# Designing an antibody Fv against an archaeal iron-molybdenum cofactor biosynthesis domain

The binder covers a mixed surface of strand, loop and helix on a dinitrogenase iron-molybdenum cofactor biosynthesis domain-containing protein from a Desulfurococcaceae archaeon.

Target: MSIAVLTCKGSIVTSYDEAEELVVYDMDSRTVKLLLKKPSSIEVLEDLFEDQGYDFWVFITTSISEYMREVIEYMGVKVQIVRSGSLREVLEELFVL

Starting Fv: VH: QVQLQQPGAELVKPGASVKLSCKASGYTLKRLYMHWVKQRPGHGLEWIGEINLYSGKTNYNEKIQKKATLTADKSSSTAFMQLSSLTSEDSAVYYCARGGGLSIFLVWGAGTTVTVSS VL: DILLTQSPAILSVSPGERVSFSCRASQSVSDFLHWYQQRTNGSPRLLIKYASTLESGIPSRFSGSGSGTDFTLSINSVESEDIANYYCQQTFSAPLTFGSGTKLEIK

Computed backbone of the complex, before any changes:
Amino acid sequence: MSIAVLTCKGSIVTSYDEAEELVVYDMDSRTVKLLLKKPSSIEVLEDLFEDQGYDFWVFITTSISEYMREVIEYMGVKVQIVRSGSLREVLEELFVL
Amino acid sequence: QVQLQQPGAELVKPGASVKLSCKASGYTLKRLYMHWVKQRPGHGLEWIGEINLYSGKTNYNEKIQKKATLTADKSSSTAFMQLSSLTSEDSAVYYCARGGGLSIFLVWGAGTTVTVSS
Amino acid sequence: DILLTQSPAILSVSPGERVSFSCRASQSVSDFLHWYQQRTNGSPRLLIKYASTLESGIPSRFSGSGSGTDFTLSINSVESEDIANYYCQQTFSAPLTFGSGTKLEIK
């Protein structure tokens, strides 16, 4: 199961700092699995990546501090930087081929 | 443009199984997802699941009792839905619909009316 | 499941009138909401995709608006060929779900 996590405010993909929500998106079914409030701590974020039973992670944001990128990548999750855009536009780009 | 061909009607007995077909015509796309939808009076439209005609990968509606098994024949561009252990509650019109990557149903078949009757 | 509530169940109008169909989602579906028309003895036909984008070949009297949880389909001047059931559908979250429908009748 291939899972993407996107940092969002409303319907817009944003930077990690601006985001209020995480969108957990199943790339196989092409639907949102979970809408979560942005975690208050690294421990909660680690729980998301380890306790949900998902095997493959990419973390999509428009910008993120070097510290937080290293934290996320240490957990085995690739960080991918994208341009700001609507959730629809970002997801459409994932399936353009 | 793709067109979808479905047989018009199936009359079956309780407890039996039926295999419904949906043949895509026009041209073949590698990212062709075929969706199946049940329509019963008083219950609206219900999404059953999808199959990728190229890979055979399926996704089912996990919130309803499984009655359906989806398969595909890539060489004939045909999707199949087998309904098992039929009861009167399975009497409905079953549509196939073509979806793209984001599951917008651009093309619908004419539907197959399944009647489960003793 | 995301519940889509359509109201009213039946709309009865005279030819040439403006009519609006309501679809309300139990939680946000962003703009992943689509509208279908189904005439008697017919299969559904896509009218509006992504809340407001008119599908190619659909008459311009149809329009859609909304985002998040509240969505509207409108016909600005109803014609007799518009007699049908109208359904909204969300593709934001699995399972994909449809509204219960609104039947349009012409007086």

One side of this surface runs from Asp28 to Val32, and the other is a helix presenting Leu87, Arg88, Leu91, Glu92 and Phe95. Target residues carry no prefix, while H: and L: mark the binder's heavy and light chains, each numbered sequentially. Each round is compared with the parent, the best design so far. All structures and binding effects are computed estimates, untested by experiment.

## Round 1: H:R31S

With H:R31S, the modelled interface improves greatly, and the variant becomes the parent. H:Arg31 in CDR-H1 only grazes Phe95 and Leu97, and serine makes no stable contact. Removing a long, charged side chain from beside hydrophobic residues may help, though the contacts alone do not explain so large a gain.

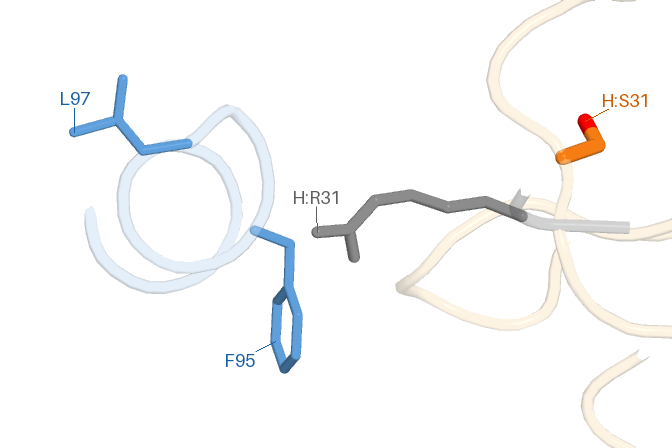
H:R31S near Phe95 and Leu97, with the old side chain gray, the new one orange and target residues blue. These views use one predicted model apiece and draw its polar contacts as dashes; some don't hold up in repeat predictions, and the text doesn't count them.

## Round 2: H:H35D + L:D31M + L:A94S

H:H35D + L:D31M + L:A94S is expected to reduce affinity sharply. In the parent, H:His35 brushes Arg30, L:Asp31 forms a salt bridge with Arg88, and L:Ala94 rests against Thr31. Methionine cannot keep that charge pair, but the variant has no reliable docking geometry, and the substitutions cannot be judged separately.

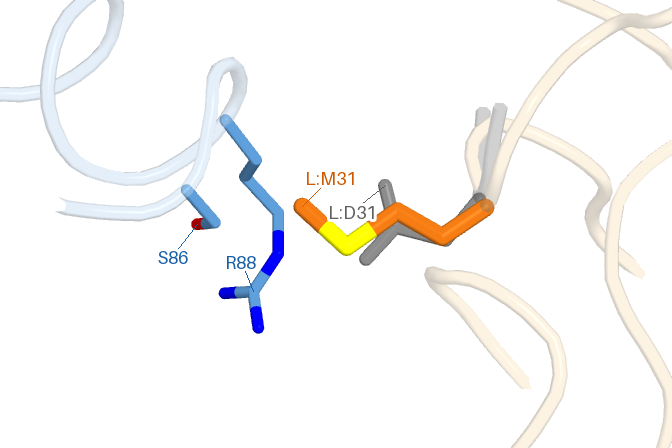
L:D31M near Ser86 and Arg88, with the variant overlaid on the parent's pose.

## Round 3: L:F32E + L:S93I + L:A94F

The modelled interface deteriorates severely with L:F32E + L:S93I + L:A94F. In the parent, L:Phe32 lies against Leu87, Arg88 and Leu91, L:Ser93 hydrogen-bonds to the Val32 backbone, and L:Ala94 meets Thr31. The variant cannot be placed with confidence; burying a charge, losing a hydroxyl and adding bulk are all possible causes.

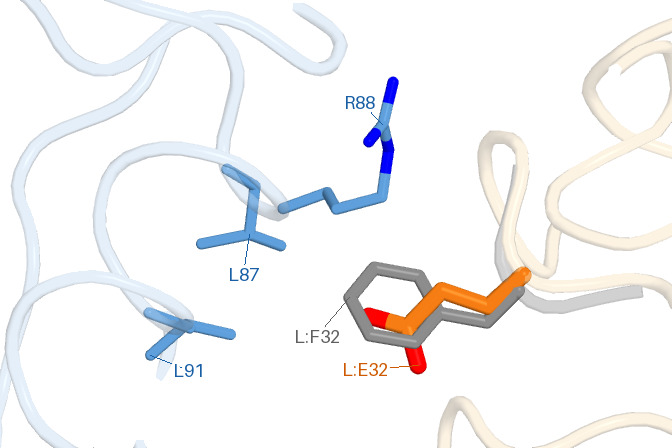
L:F32E near Leu87, Arg88 and Leu91, superimposed on the parent's pose.

## Round 4: H:S103G

H:S103G is expected to reduce affinity. H:Ser103 in CDR-H3 hydrogen-bonds to Arg30, whereas glycine has no side chain and keeps no lasting contact. That polar link appears to be useful.

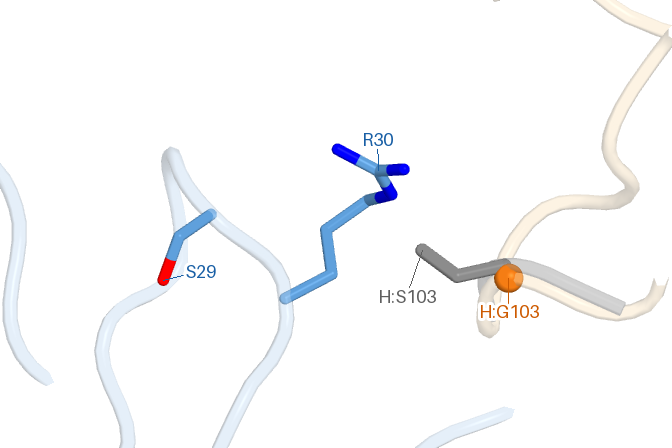
H:S103G beside Ser29 and Arg30.

## Round 5: H:L102Y

After H:L102Y, the modelled interface deteriorates markedly. H:Leu102 packs against Glu92 and Phe95; tyrosine keeps Glu92 but exchanges Phe95 for Leu97. H:Tyr33 gains a hydrogen bond to Arg30, yet H:Gly101 loses its own, H:Asn59 leaves Ser29, and L:Phe32 leaves Leu91. The larger ring seems to disturb the fit across both chains.

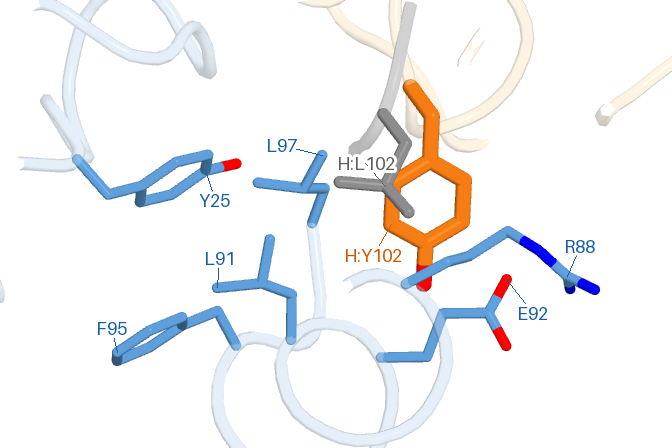
H:L102Y among Arg88, Leu91, Glu92, Phe95 and Leu97.

## Round 6: L:D31A + L:Y50D + L:S93H

Reduced affinity is expected from L:D31A + L:Y50D + L:S93H. The Arg88 salt bridge passes from L:Asp31 to L:Asp50, while the bond from L:Tyr50 to Glu92 disappears. L:His93 lacks serine's bond to the Val32 backbone, and L:Ser30 releases Ser11. Extra CDR-H3 packing on Arg88 and a bond from H:Tyr33 to Arg30 apparently fail to compensate.

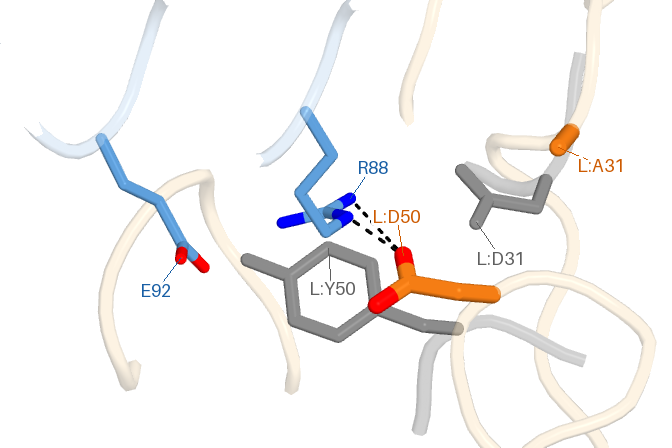
L:Y50D and L:D31A near Arg88 and Glu92.

## Round 7: H:S103N

H:S103N is expected to enhance affinity and is carried forward. Asparagine retains serine's hydrogen bond to Arg30 and also bonds to the backbone of Ser29 and Arg30. Its amide, both donor and acceptor, seems to have the reach this turn requires.

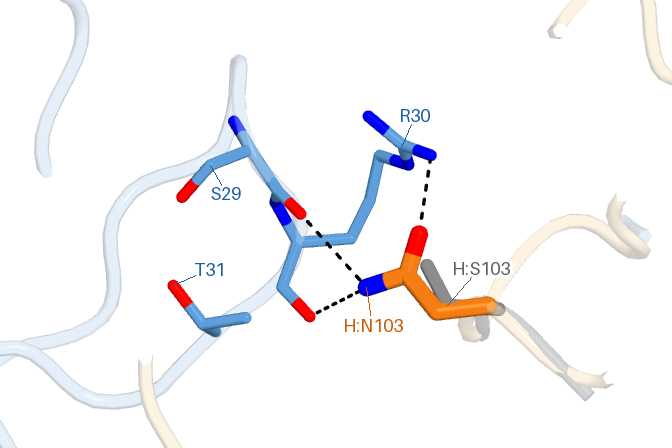
H:S103N beside Ser29, Arg30 and Thr31.

## Round 8: H:G101S

H:G101S leaves the modelled interface about as good as before, so the parent stays. The backbone hydrogen bond to Arg30 survives, and serine adds packing against Phe95. An extra contact need not bring a net gain.

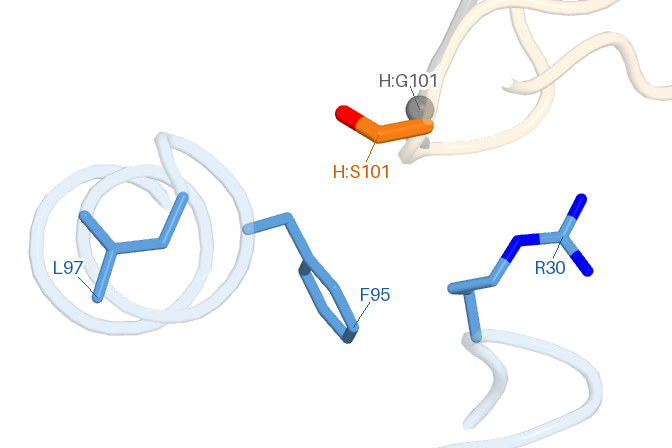
H:G101S near Arg30, Phe95 and Leu97.

## Round 9: H:Y33F

Predicted affinity is essentially unchanged by H:Y33F, which is not retained. Both rings lie against Arg30, suggesting that the hydroxyl contributes little in this parent.

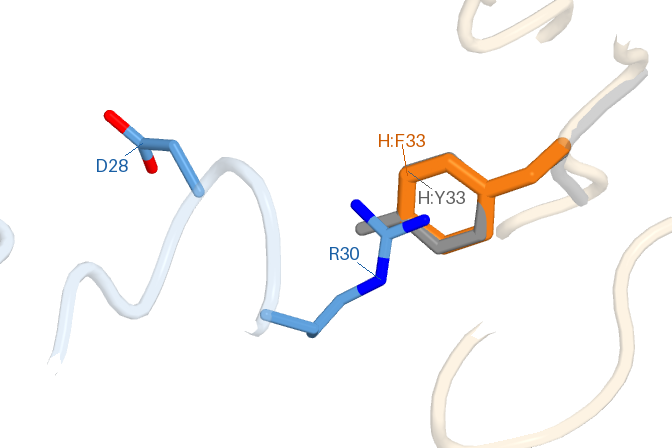
H:Y33F near Asp28 and Arg30.

## Round 10: H:K57S + H:G101K + H:L102I

The modelled interface deteriorates greatly with H:K57S + H:G101K + H:L102I. Serine gives up the packing and salt bridge between H:Lys57 and Asp28. H:Lys101 keeps the backbone bond to Arg30 and reaches Leu97, while H:Ile102 meets Leu97 in place of Glu92. Either the lost charge pair or the altered CDR-H3 packing could be responsible.

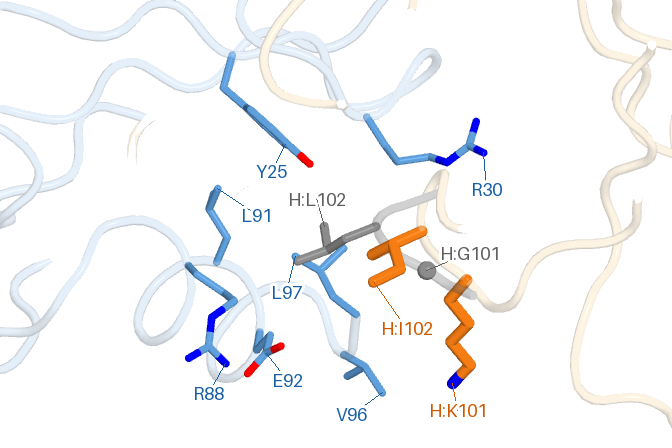
H:L102I and H:G101K near Arg30, Leu91, Glu92 and Leu97.

## Round 11: L:S30L

L:S30L is expected to leave affinity much the same, and the parent is kept. A hydrogen bond to Ser11 gives way to packing on the same residue, so this CDR-L1 position appears tolerant.

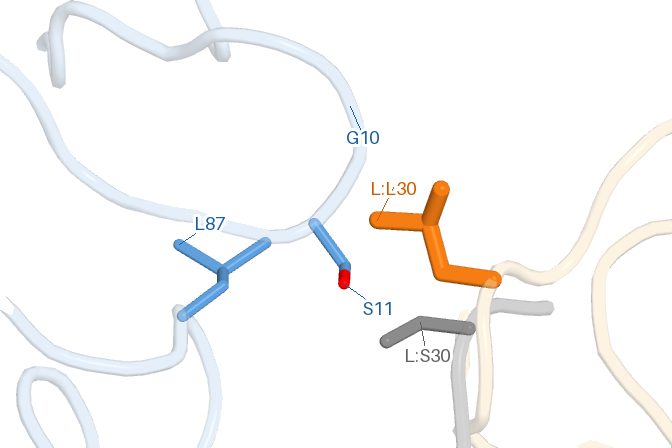
L:S30L near Gly10, Ser11 and Leu87.

## Round 12: H:L102R

A large reduction in affinity is expected from H:L102R. Where leucine packs against Glu92, arginine forms a salt bridge and extends to Leu97, but L:Phe32 loses Leu91. As with tyrosine and isoleucine, the replacement touches Leu97, suggesting that leucine's particular shape matters more than charge pairing.

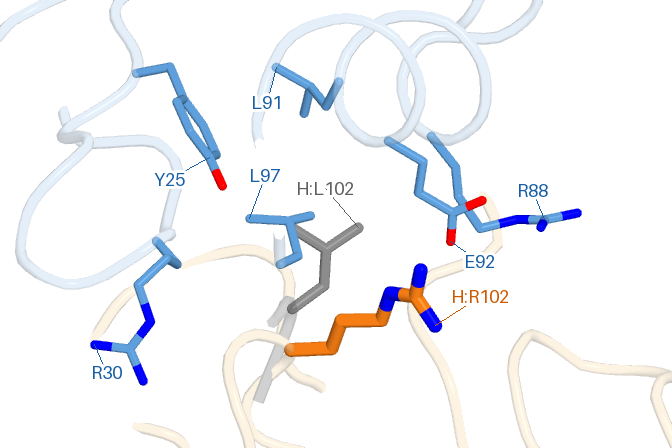
H:L102R near Arg88, Leu91, Glu92 and Leu97.

## Round 13: H:N103Q + L:F32Y + L:T91N

With H:N103Q + L:F32Y + L:T91N, the modelled interface deteriorates severely. The parent has H:Asn103 bonded to Ser29 and Arg30, L:Phe32 against Arg88 and Leu91, and L:Thr91 skimming Arg30 and Thr31. The substitutions look conservative, but no trustworthy binding arrangement emerges, so their individual effects remain unclear.

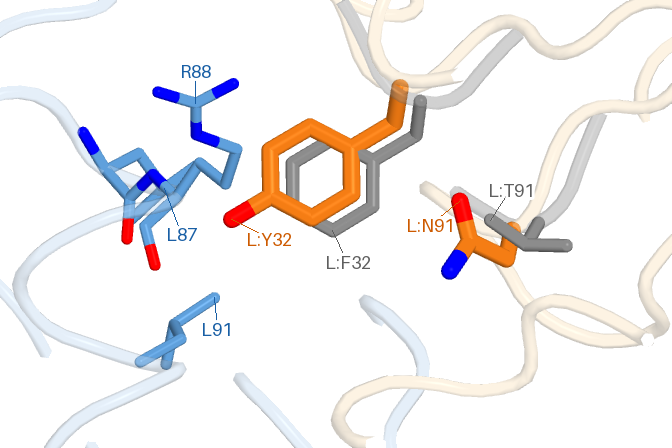
L:F32Y and L:T91N, shown with Leu87, Arg88 and Leu91.

## Round 14: H:N103Q

H:N103Q alone is expected to reduce affinity sharply. Glutamine keeps the bond to the Ser29 backbone but merely packs against Arg30, losing asparagine's hydrogen bonds there. An extra methylene probably misplaces the amide, and could account for much of the previous round's loss.

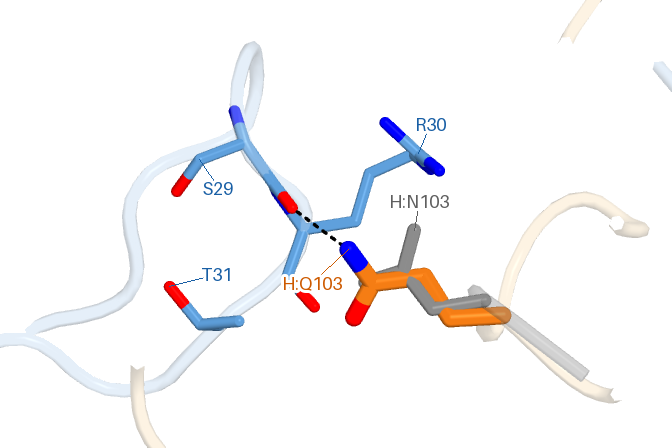
H:N103Q beside Ser29, Arg30 and Thr31.

## Round 15: H:G99A + H:G101S + L:S30D

The modelled interface improves with H:G99A + H:G101S + L:S30D, giving a new parent. Neither glycine nor alanine at H:99 holds a contact with the target. H:Ser101 keeps the backbone bond to Arg30 and adds Phe95 packing, while L:Asp30 preserves the hydrogen bond to Ser11 and also packs against it. Replacing glycines may steady CDR-H3, but H:G101S alone was neutral, and no single substitution can be credited.

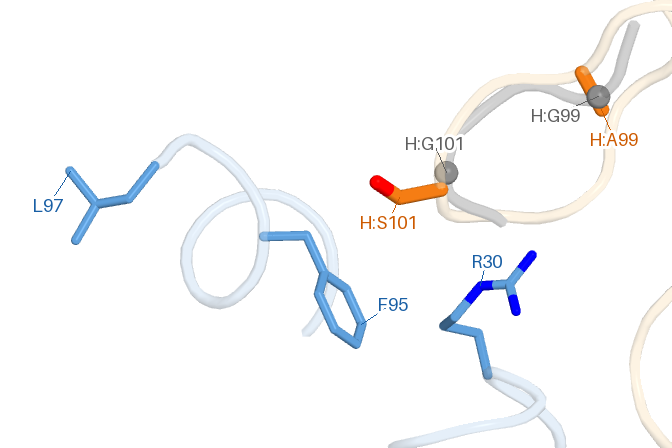
H:G101S and H:G99A, shown with Arg30, Phe95 and Leu97.

## Round 16: H:K57S + L:F32Y + L:F92Y

H:K57S + L:F32Y + L:F92Y is expected to reduce affinity greatly. The salt bridge to Asp28 is lost again. L:Tyr32 keeps Arg88 but loses Leu87 and Leu91, L:Tyr92 keeps Val32 but loses Leu35, and H:Leu102 parts from Leu91. Hydroxyls may be unwelcome beside these leucines, though their effect cannot be separated from the missing lysine.

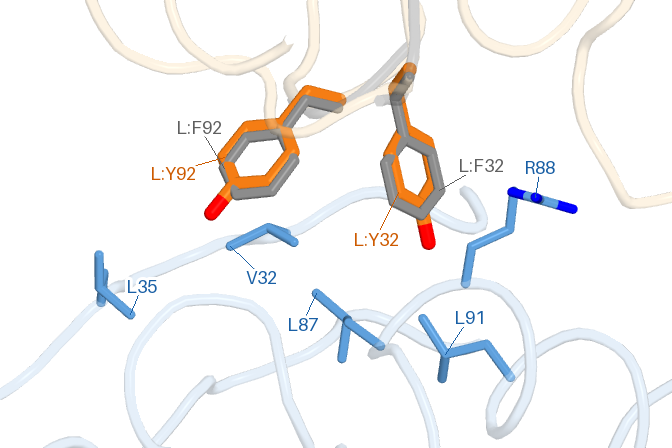
L:F92Y and L:F32Y near Val32, Leu35, Leu87, Arg88 and Leu91.

## Round 17: L:F32E

Under L:F32E alone, the modelled interface deteriorates greatly. Phenylalanine covers Leu87, Arg88 and Leu91, whereas glutamate finds no stable partner, even with an arginine nearby. H:Leu102 also loses Leu91 and Phe95, suggesting that the nonpolar ring supports packing by both chains.

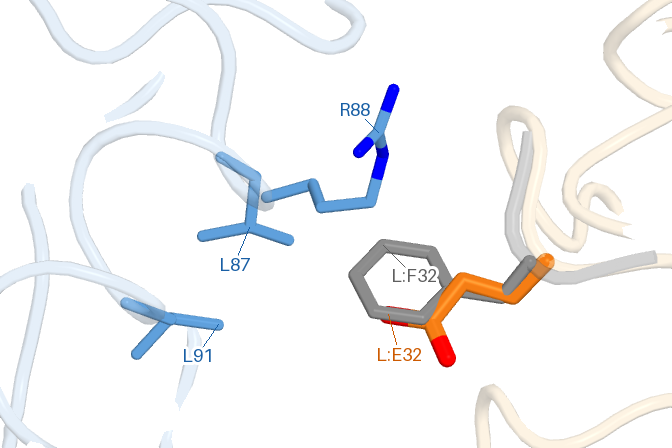
L:F32E near Leu87, Arg88 and Leu91.

## What this target wants from a binder

The best design comes from round 15 and carries H:R31S + H:G99A + H:G101S + H:S103N + L:S30D. Its interface is confidently modelled, and its predicted affinity is much higher than that of the starting Fv.

Final Fv: VH: QVQLQQPGAELVKPGASVKLSCKASGYTLKSLYMHWVKQRPGHGLEWIGEINLYSGKTNYNEKIQKKATLTADKSSSTAFMQLSSLTSEDSAVYYCARAGSLNIFLVWGAGTTVTVSS VL: DILLTQSPAILSVSPGERVSFSCRASQSVDDFLHWYQQRTNGSPRLLIKYASTLESGIPSRFSGSGSGTDFTLSINSVESEDIANYYCQQTFSAPLTFGSGTKLEIK

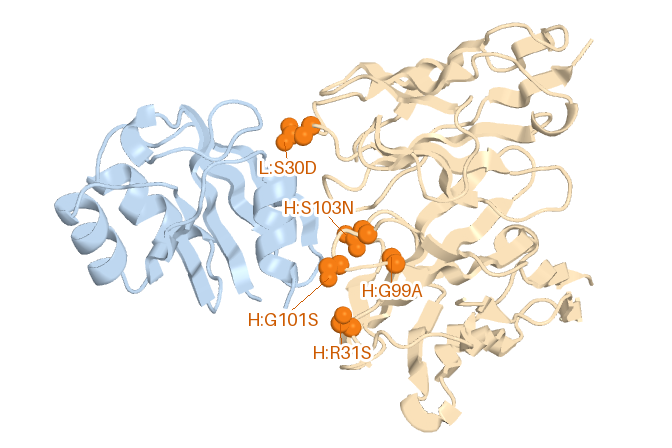
The final complex, with the target pale blue, the binder pale orange and side chains that differ from the start as orange spheres.

Around Arg30, the predictions favor precise polar contacts: asparagine at H:103, the backbone of H:101 and a salt bridge from H:Glu50, with an aromatic ring at H:33 alongside. On the helix, they favor phenylalanine at L:32 and leucine at H:102, which together cover Leu87, Arg88, Leu91, Glu92 and Phe95.

The best model also pairs H:Lys57 with Asp28 and L:Asp31 with Arg88, and sets L:Phe92 against Val32 and Leu35. Keeping these is prudent, although they were changed only in combinations. Position L:30 accepts more varied chemistry.

The predictions argue against arginine at H:31, glycine or glutamine at H:103, tyrosine or arginine at H:102, and glutamate at L:32. On this helix, they favor well-fitted nonpolar packing over a new charge, even when an opposite charge lies close by.